The target is HypA from Planctomycetota, a maturation factor that helps deliver nickel to hydrogenases.

Target sequence: MSIVEALIEQVEGEVARAGAAGKVTRLSLSIGRLSGVQPDSIRFAFELLSPGTLVENAALEIEEPPAVCVCAGCGARTELDDFCLECPSCGSRDISIQGGREMLLQTIDLDEE

The starting design is a 74-residue minibinder: GPSSEELEELYEEFLDEAKEEFEEIEDIEEAIDILFQKFLKFLIENGVSDKDAKKLMGRFNFVLFEMARRRRSQ

Backbone model:
């Protein structure tokens, strides 16, 4: 799973750059609802790949920010759970989508002291 | 809408241009947002089906993730 492998490498790099030691106890991720990545897939891959690493036994917390469709045709602002190419209210294709694309490592908590 | 082969060629051309533009935008978060809006326009303009759009969205978001990670590690 290349995303989770990249995440673990990122965590190891961040911990090393901070000069920190100890085990990671919690990772907080932001995975937007329109990112194309399913949090359950991340949780499954993390369970498989985390043993033997710095993040073994770490709690994985994932928030899932929504997206908003902003329609220039009708002015509606519609919260999106899934990707769309048209305004859910009026069918206009003159839309923009705000948010919901996050794929971010937000915090790393360490058991240091 | 385009055939699978046509869509793949269109996507690769879009992706090549997107990778170049990503490097030109100084703010990484701004670059991600701009390229996502351009990707949305690409899908709409080429009449891409909802099913194919969702599949390409996952692929494109991973490319954005890798490009951002690479820049942050420089």
């Amino acid at each position: 799973m290349s995303i989770v492998e990249a995440l673990i490498e990122q965590v190891e790099g961040e911990v090393a750059r901070a000069g920190a030691a100890g085990k990671v106890t919690r990772l907080s991720l932001s995975i937007g609802r329109l990112s194309g990545v399913q949090p359950d897939s991340i949780r499954f891959a993390f369970e498989l790949l985390s043993p033997g690493t710095l993040v073994e036994n770490a709690a994985l917390e994932i928030e899932e920010p929504p997206a908003v469709c902003v329609c220039a045709g009708c002015g509606a602002r519609t919260e999106l759970d899934d990707f769309c190419l048209e305004c859910p209210s009026c069918g206009s294709r003159d839309i923009s989508i705000q948010g919901g694309r996050e794929m971010l490592l937000q915090t790393i908590d360490l058991d240091e002291e | 809408g385009p055939s699978s082969e046509e869509l793949e060629e269109l996507y690769e051309e879009f992706l090549d241009e997107a990778k170049e533009e990503f490097e030109e935008i100084e703010d990484i978060e701004e670059a991600i947002d701009i390229l996502f809006q351009k990707f949305l326009k690409f899908l709409i303009e080429n009449g891409v089906s909802d099913k194919d759009a969702k599949k390409l969205m996952g692929r494109f978001n991973f490319v954005l993730f890798e490009m951002a990670r690479r820049r942050r590690s420089q």

The site spans a helical stretch of the target (I3, A6, E9), strand residues (I95 to Q98, M103) and loops (L34, S35, D82 to L85, R93, R101). The binder meets it with its second and third helices. All structures and binding effects here come from computer modelling, and none is measured. Each trial makes one or more swaps in the parent sequence, the best binder up to that point.

## Trial 1: R69K

What does R69K, in the binder's third helix, do?

Prediction: The effect is about neutral. Arginine forms a salt bridge with target E9, and lysine, also long and positively charged, keeps it. The parent sequence stays.

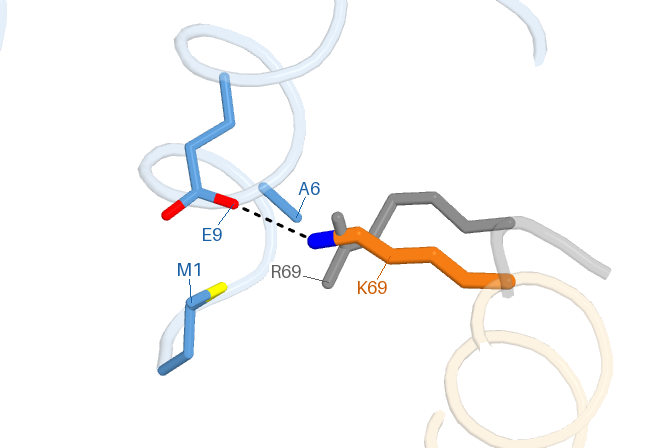
R69K near target M1, A6 and E9, with the old side chain gray, the new one orange and target residues blue. The close-ups each come from a single predicted structure, whose polar contacts are dashed; a bond that most other predictions lack is treated as absent in the text.

## Trial 2: Q37L/L43R/A53Q

How does the binder fare with Q37L/L43R/A53Q?

Prediction: It is far less likely to bind, by the model, which cannot place it reliably. In the parent sequence, binder Q37 hydrogen-bonds to the backbone of target I97, while binder L43 and A53 lie against target F83. Leucine cannot make that bond, and arginine and glutamine bring polar groups to an oily patch. Any of these could be responsible, and none is kept.

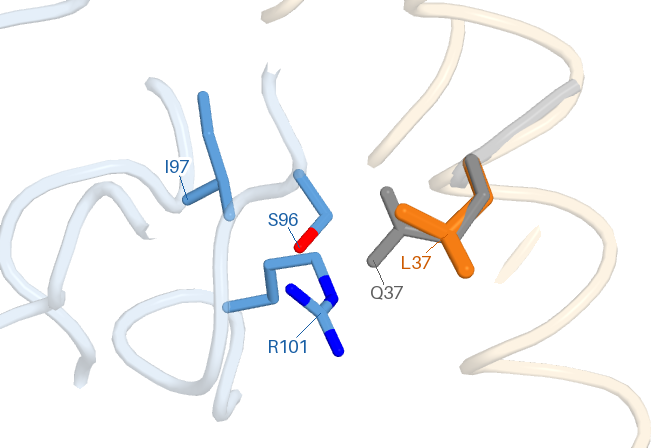
Q37L, laid onto the earlier design's pose, with target S96, I97 and R101.

## Trial 3: I32E

What follows from I32E in the second helix?

Prediction: The predicted effect is positive. Binder I32 has no lasting contact with the target, and glutamate only grazes target R101, so contacts explain little. Removing a bulky hydrophobic group at the edge of the site may help. I32E enters the parent sequence.

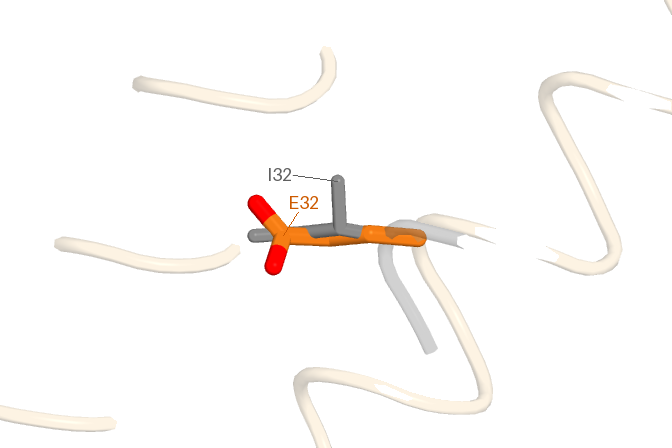
I32E, with no target residue close enough to be drawn.

## Trial 4: E32W/N61M/F65Y

What happens with E32W/N61M/F65Y?

Prediction: The combination is computed to be unfavorable. Binder N61 hydrogen-bonds to the backbone of target L34 and S35, whereas methionine only rests against target S35 and R101. Tyrosine at 65 keeps target M103 but loses A6, and tryptophan at 32 merely brushes R101. The lost hydrogen bonding is a plausible cause, though it is not isolated. The swaps are dropped.

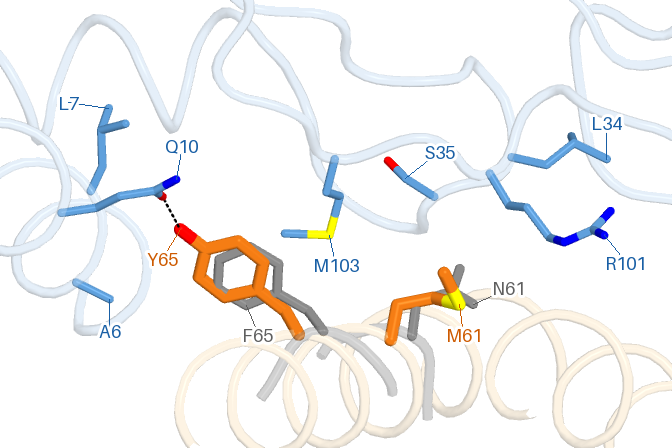
N61M/F65Y among target A6, L34, S35, R101 and M103.

## Trial 5: E26P

Does E26P, in a binder loop, matter?

Prediction: The model sees little difference. Neither residue makes steady contact with the target, and the loop appears to accommodate proline's rigid backbone. The parent sequence is unchanged.

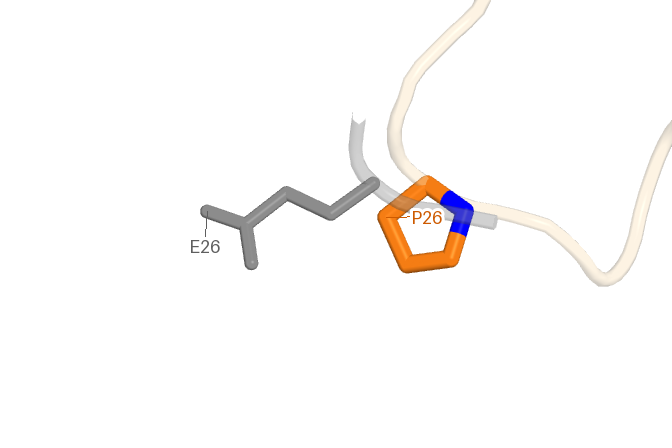
E26P, with no target residue near enough to show.

## Trial 6: K54I

What is the effect of K54I in the third helix?

Prediction: The predicted effect is negative. Binder K54 pairs its charged tip with target D82 and also leans on F83. Isoleucine retains the F83 contact but cannot form a salt bridge, which probably accounts for the decline. Lysine stays.

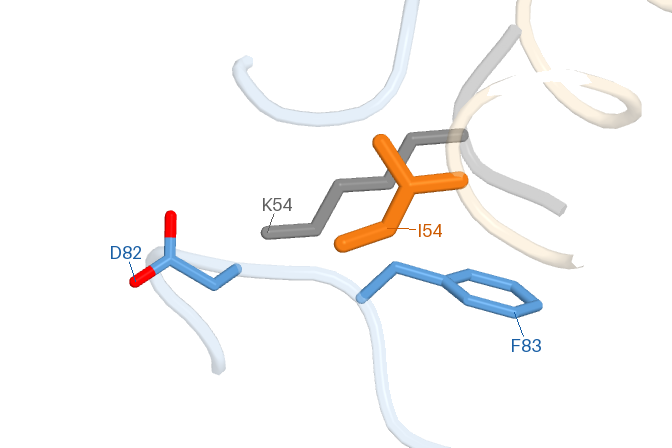
K54I beside target D82 and F83.

## Trial 7: E32W/Q37L/F62E

How does E32W/Q37L/F62E turn out?

Prediction: It is computed to be strongly unfavorable, and no dependable bound arrangement emerges. Leucine at 37 again cannot hydrogen-bond to target I97. Glutamate replaces the binder ring that sits against target S2 and I3, and tryptophan adds bulk near target R101. Q37L is shared with trial 2, which makes it a suspect, but it is not tested alone. Nothing is carried forward.

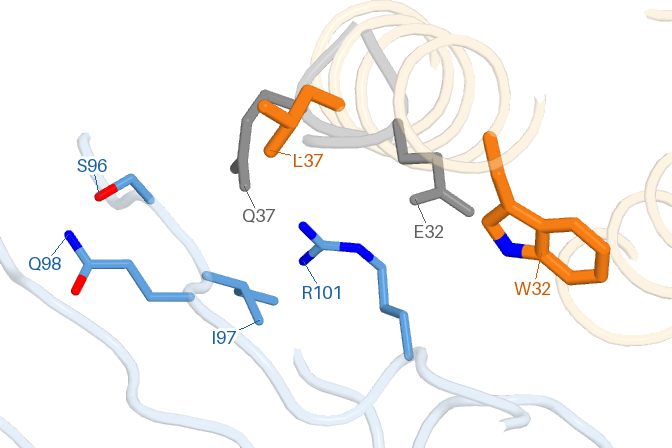
Q37L/E32W with target S96, I97, Q98 and R101.

## Trial 8: K54L

What does K54L do?

Prediction: This variant is less likely to bind, by the model. Leucine loses both the salt bridge to target D82 and the contact with F83, and only skims G36. Elsewhere, binder M57 gains target S35, but binder F36 leaves target I97 and binder F65 leaves target M103. Both hydrophobic replacements for K54 fall short, suggesting that its charge or reach is useful. It is retained.

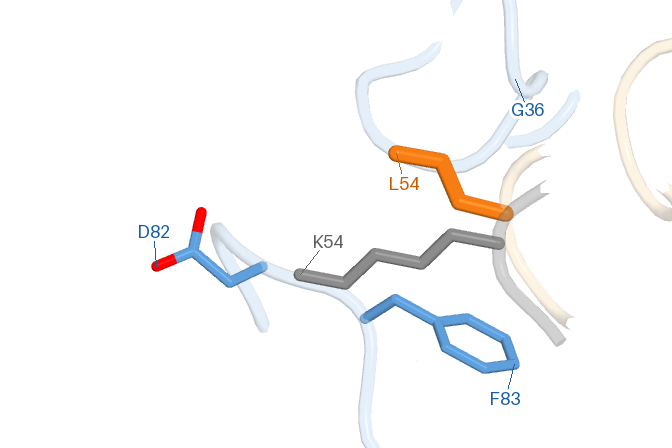
K54L near target G36, D82 and F83.

## Trial 9: F62H

What comes of F62H in the third helix?

Prediction: The computed effect is roughly neutral. Binder F62 lies against target S2 and I3, while the smaller, more polar histidine ring just reaches I3. Close packing here seems to contribute little. The parent sequence keeps phenylalanine.

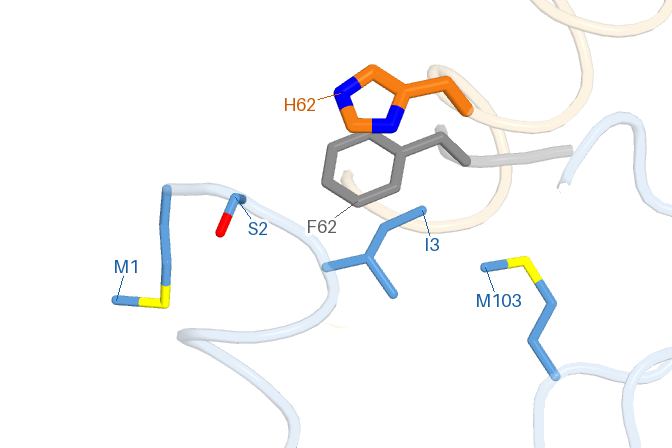
F62H with target M1, S2, I3 and M103.

## Trial 10: E32A

How does E32A compare?

Prediction: It is about as likely to bind as the parent sequence, by the model. Alanine gives up the faint contact with target R101. Binder N61 trades its hydrogen bond to target L34 for one to R101, and binder L43 leaves target F83 and L85. Since alanine does as well as glutamate, the gain in trial 3 probably owes more to removing isoleucine than to adding charge. E32 stays.

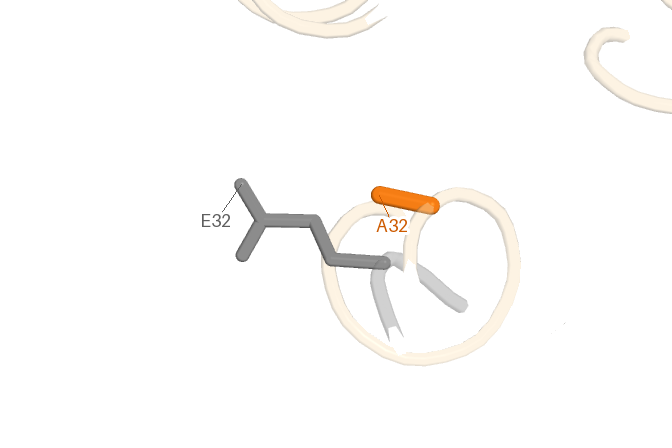
E32A, with no target residue within drawing distance.

## Trial 11: K41R

What changes with K41R in the second helix?

Prediction: The swap is computed to be favorable. Binder K41 has no consistent partner, but arginine hydrogen-bonds to the backbone of target I95. Both are positively charged, so the gain likely comes from arginine's longer reach and broader hydrogen-bonding tip. K41R joins the parent sequence.

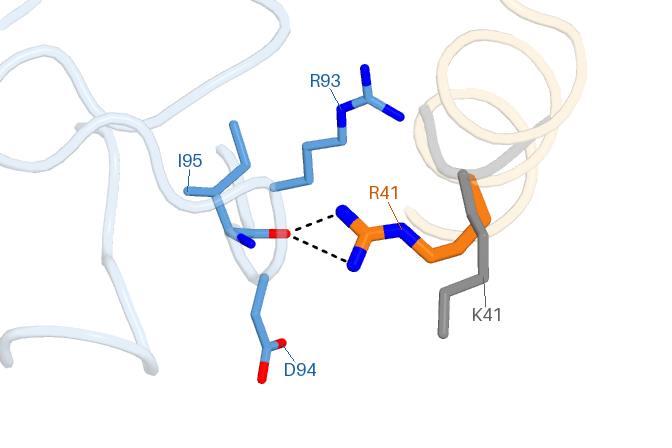
K41R alongside target R93, D94 and I95.

## Trial 12: Q37N/F65I/R69M

What is the result of Q37N/F65I/R69M?

Prediction: The predicted effect is strongly positive. Asparagine at 37, shorter than glutamine, preserves the hydrogen bond to target I97 and the contact with S96. Isoleucine at 65 keeps target M103 and exchanges A6 for S35. Binder R69 by now only brushes target M1 and A6, whereas methionine settles against I3 and A6, a nonpolar surface suited to its flexible, uncharged chain.

The binder also shifts: its F36 gains target F83, while its L40 and A53 gain target L85. The gain cannot be assigned to one swap, and all three pass into the parent sequence.

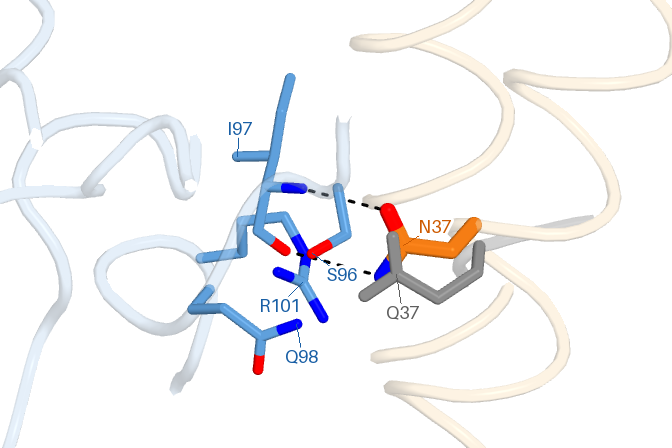
Q37N with target S96, I97, Q98 and R101.

## Trial 13: L40W/N61G/M69E

Where does L40W/N61G/M69E leave the binder?

Prediction: It is much less likely to bind, by the model. Binder L40 nestles among target L85, I95 and I97, but the larger tryptophan lies against F83, C84 and L85 instead. Glycine at 61 loses the hydrogen bonds that asparagine now makes to target R101, and glutamate at 69 leaves nonpolar I3 and A6. Each loss could contribute, and the swaps are discarded.

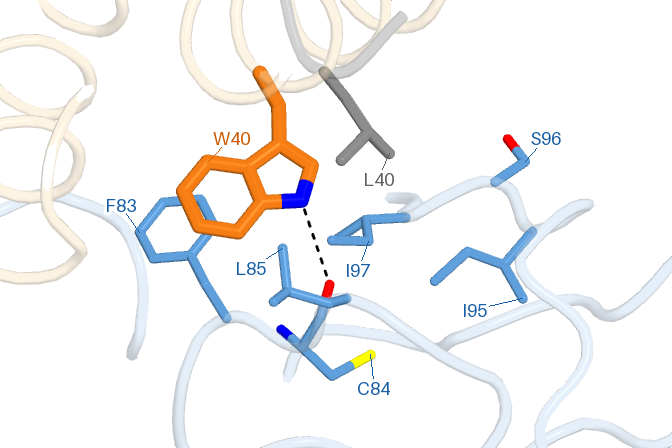
L40W with target F83 to L85 and I95 to I97.

## Trial 14: R41T/G58V/N61Y

What does the model make of R41T/G58V/N61Y?

Prediction: The predicted effect is strongly negative, and the binder's placement becomes uncertain. Threonine is probably too short to copy binder R41's hydrogen bonds to the backbone of target R93 and I95. Tyrosine puts a large ring where binder N61 bonds to target R101, and valine adds bulk where binder G58 is close to target F83. Their effects cannot be separated, and the parent sequence stands.

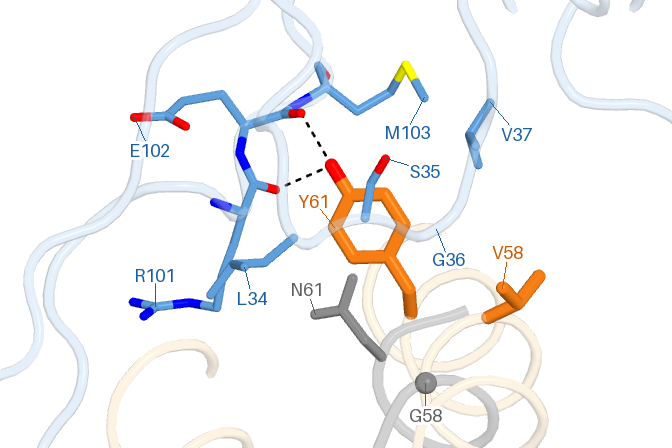
N61Y/G58V near target L34 to V37 and R101 to M103.

## Trial 15: M57F

What happens with M57F in the third helix?

Prediction: The swap is computed to be highly unfavorable. Binder M57 rests on target F83, and phenylalanine touches L34 and R101 as well. However, binder N37 loses target S96 and its hydrogen bond to I97, and binder L40 moves from target L85 to F83. The rigid ring may push the second helix out of position, so extra local contact need not help. Methionine stays.

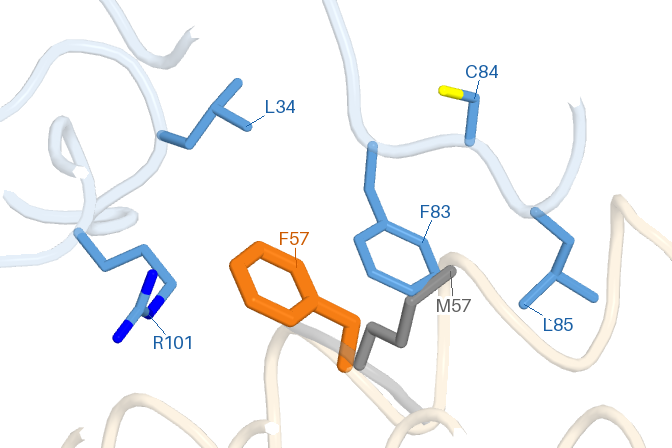
M57F among target L34, F83, L85 and R101.

## Trial 16: R41E/M69L/Q74Y

How does R41E/M69L/Q74Y fare?

Prediction: By the model, binding is far less likely. Glutamate at 41 cannot donate hydrogen bonds as arginine does, and loses target R93 and I95. Leucine at 69 holds target I3 but not A6, and tyrosine at the binder's end loses a glancing contact with target R17. Trial 11 suggests that position 41 matters, though its share here is unknown. None of the swaps is kept.

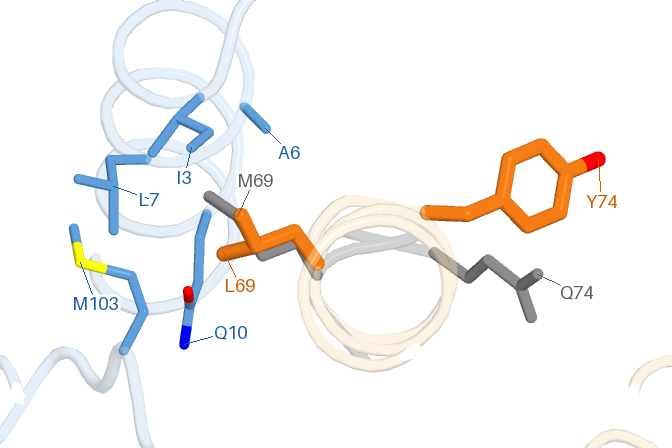
M69L/Q74Y with target I3, A6, L7, Q10 and M103.

## Trial 17: L40F/G58P/Q74Y

What is the effect of L40F/G58P/Q74Y?

Prediction: The predicted effect is negative. Phenylalanine at 40 keeps target L85 and I95 but loses I97, and binder N37's hydrogen bond to I97 also disappears. Proline at 58 contacts target F83 but may strain the third helix, while tyrosine at 74 finds no partner. The cause is not isolated, and the parent sequence is retained.

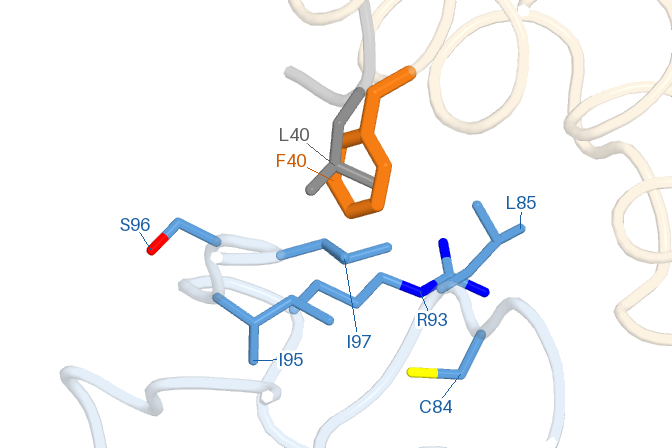
L40F with target L85, R93 and I95 to I97.

## What the target favors

The best design comes from trial 12 and carries I32E/Q37N/K41R/F65I/R69M. It is predicted to be far more likely to bind than the start, with a confidently modelled interface.

Final sequence: GPSSEELEELYEEFLDEAKEEFEEIEDIEEAEDILFNKFLRFLIENGVSDKDAKKLMGRFNFVLIEMAMRRRSQ

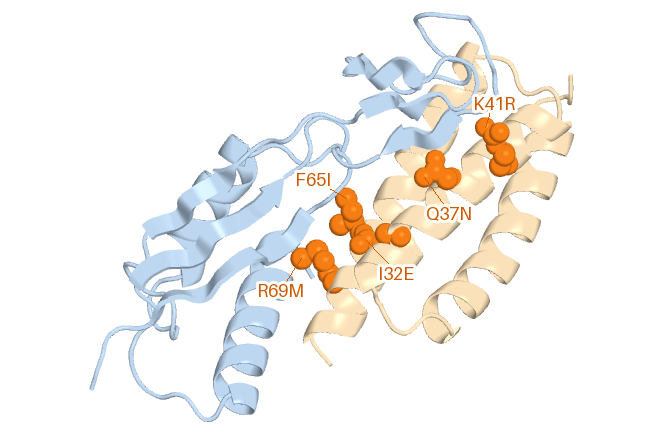
The final complex, with the target pale blue, the binder pale orange and side chains that differ from the start as orange spheres.

The predictions favor a hydrophobic center, with binder F36, L40, I44, A53 and M57 covering target F83, L85, I95 and I97. Nonpolar I65 and M69 extend this to target M103, I3 and A6. Around them, the model favors polar side chains that reach the target's backbone: asparagine at 37 for I97, arginine at 41 for R93 and I95, and asparagine at 61 for R101. Binder D33 forms a salt bridge with target R101, and lysine is preferred at 54, beside target D82 and F83. Position 32 does well with glutamate or alanine, while 26 tolerates proline and 62 histidine.

Single swaps argue against phenylalanine at 57, isoleucine or leucine at 54, and isoleucine at 32. With less certainty, since the evidence comes from combined swaps, the predictions also discourage aromatic rings at 40 and losing the hydrogen-bonding groups at 37, 41 and 61.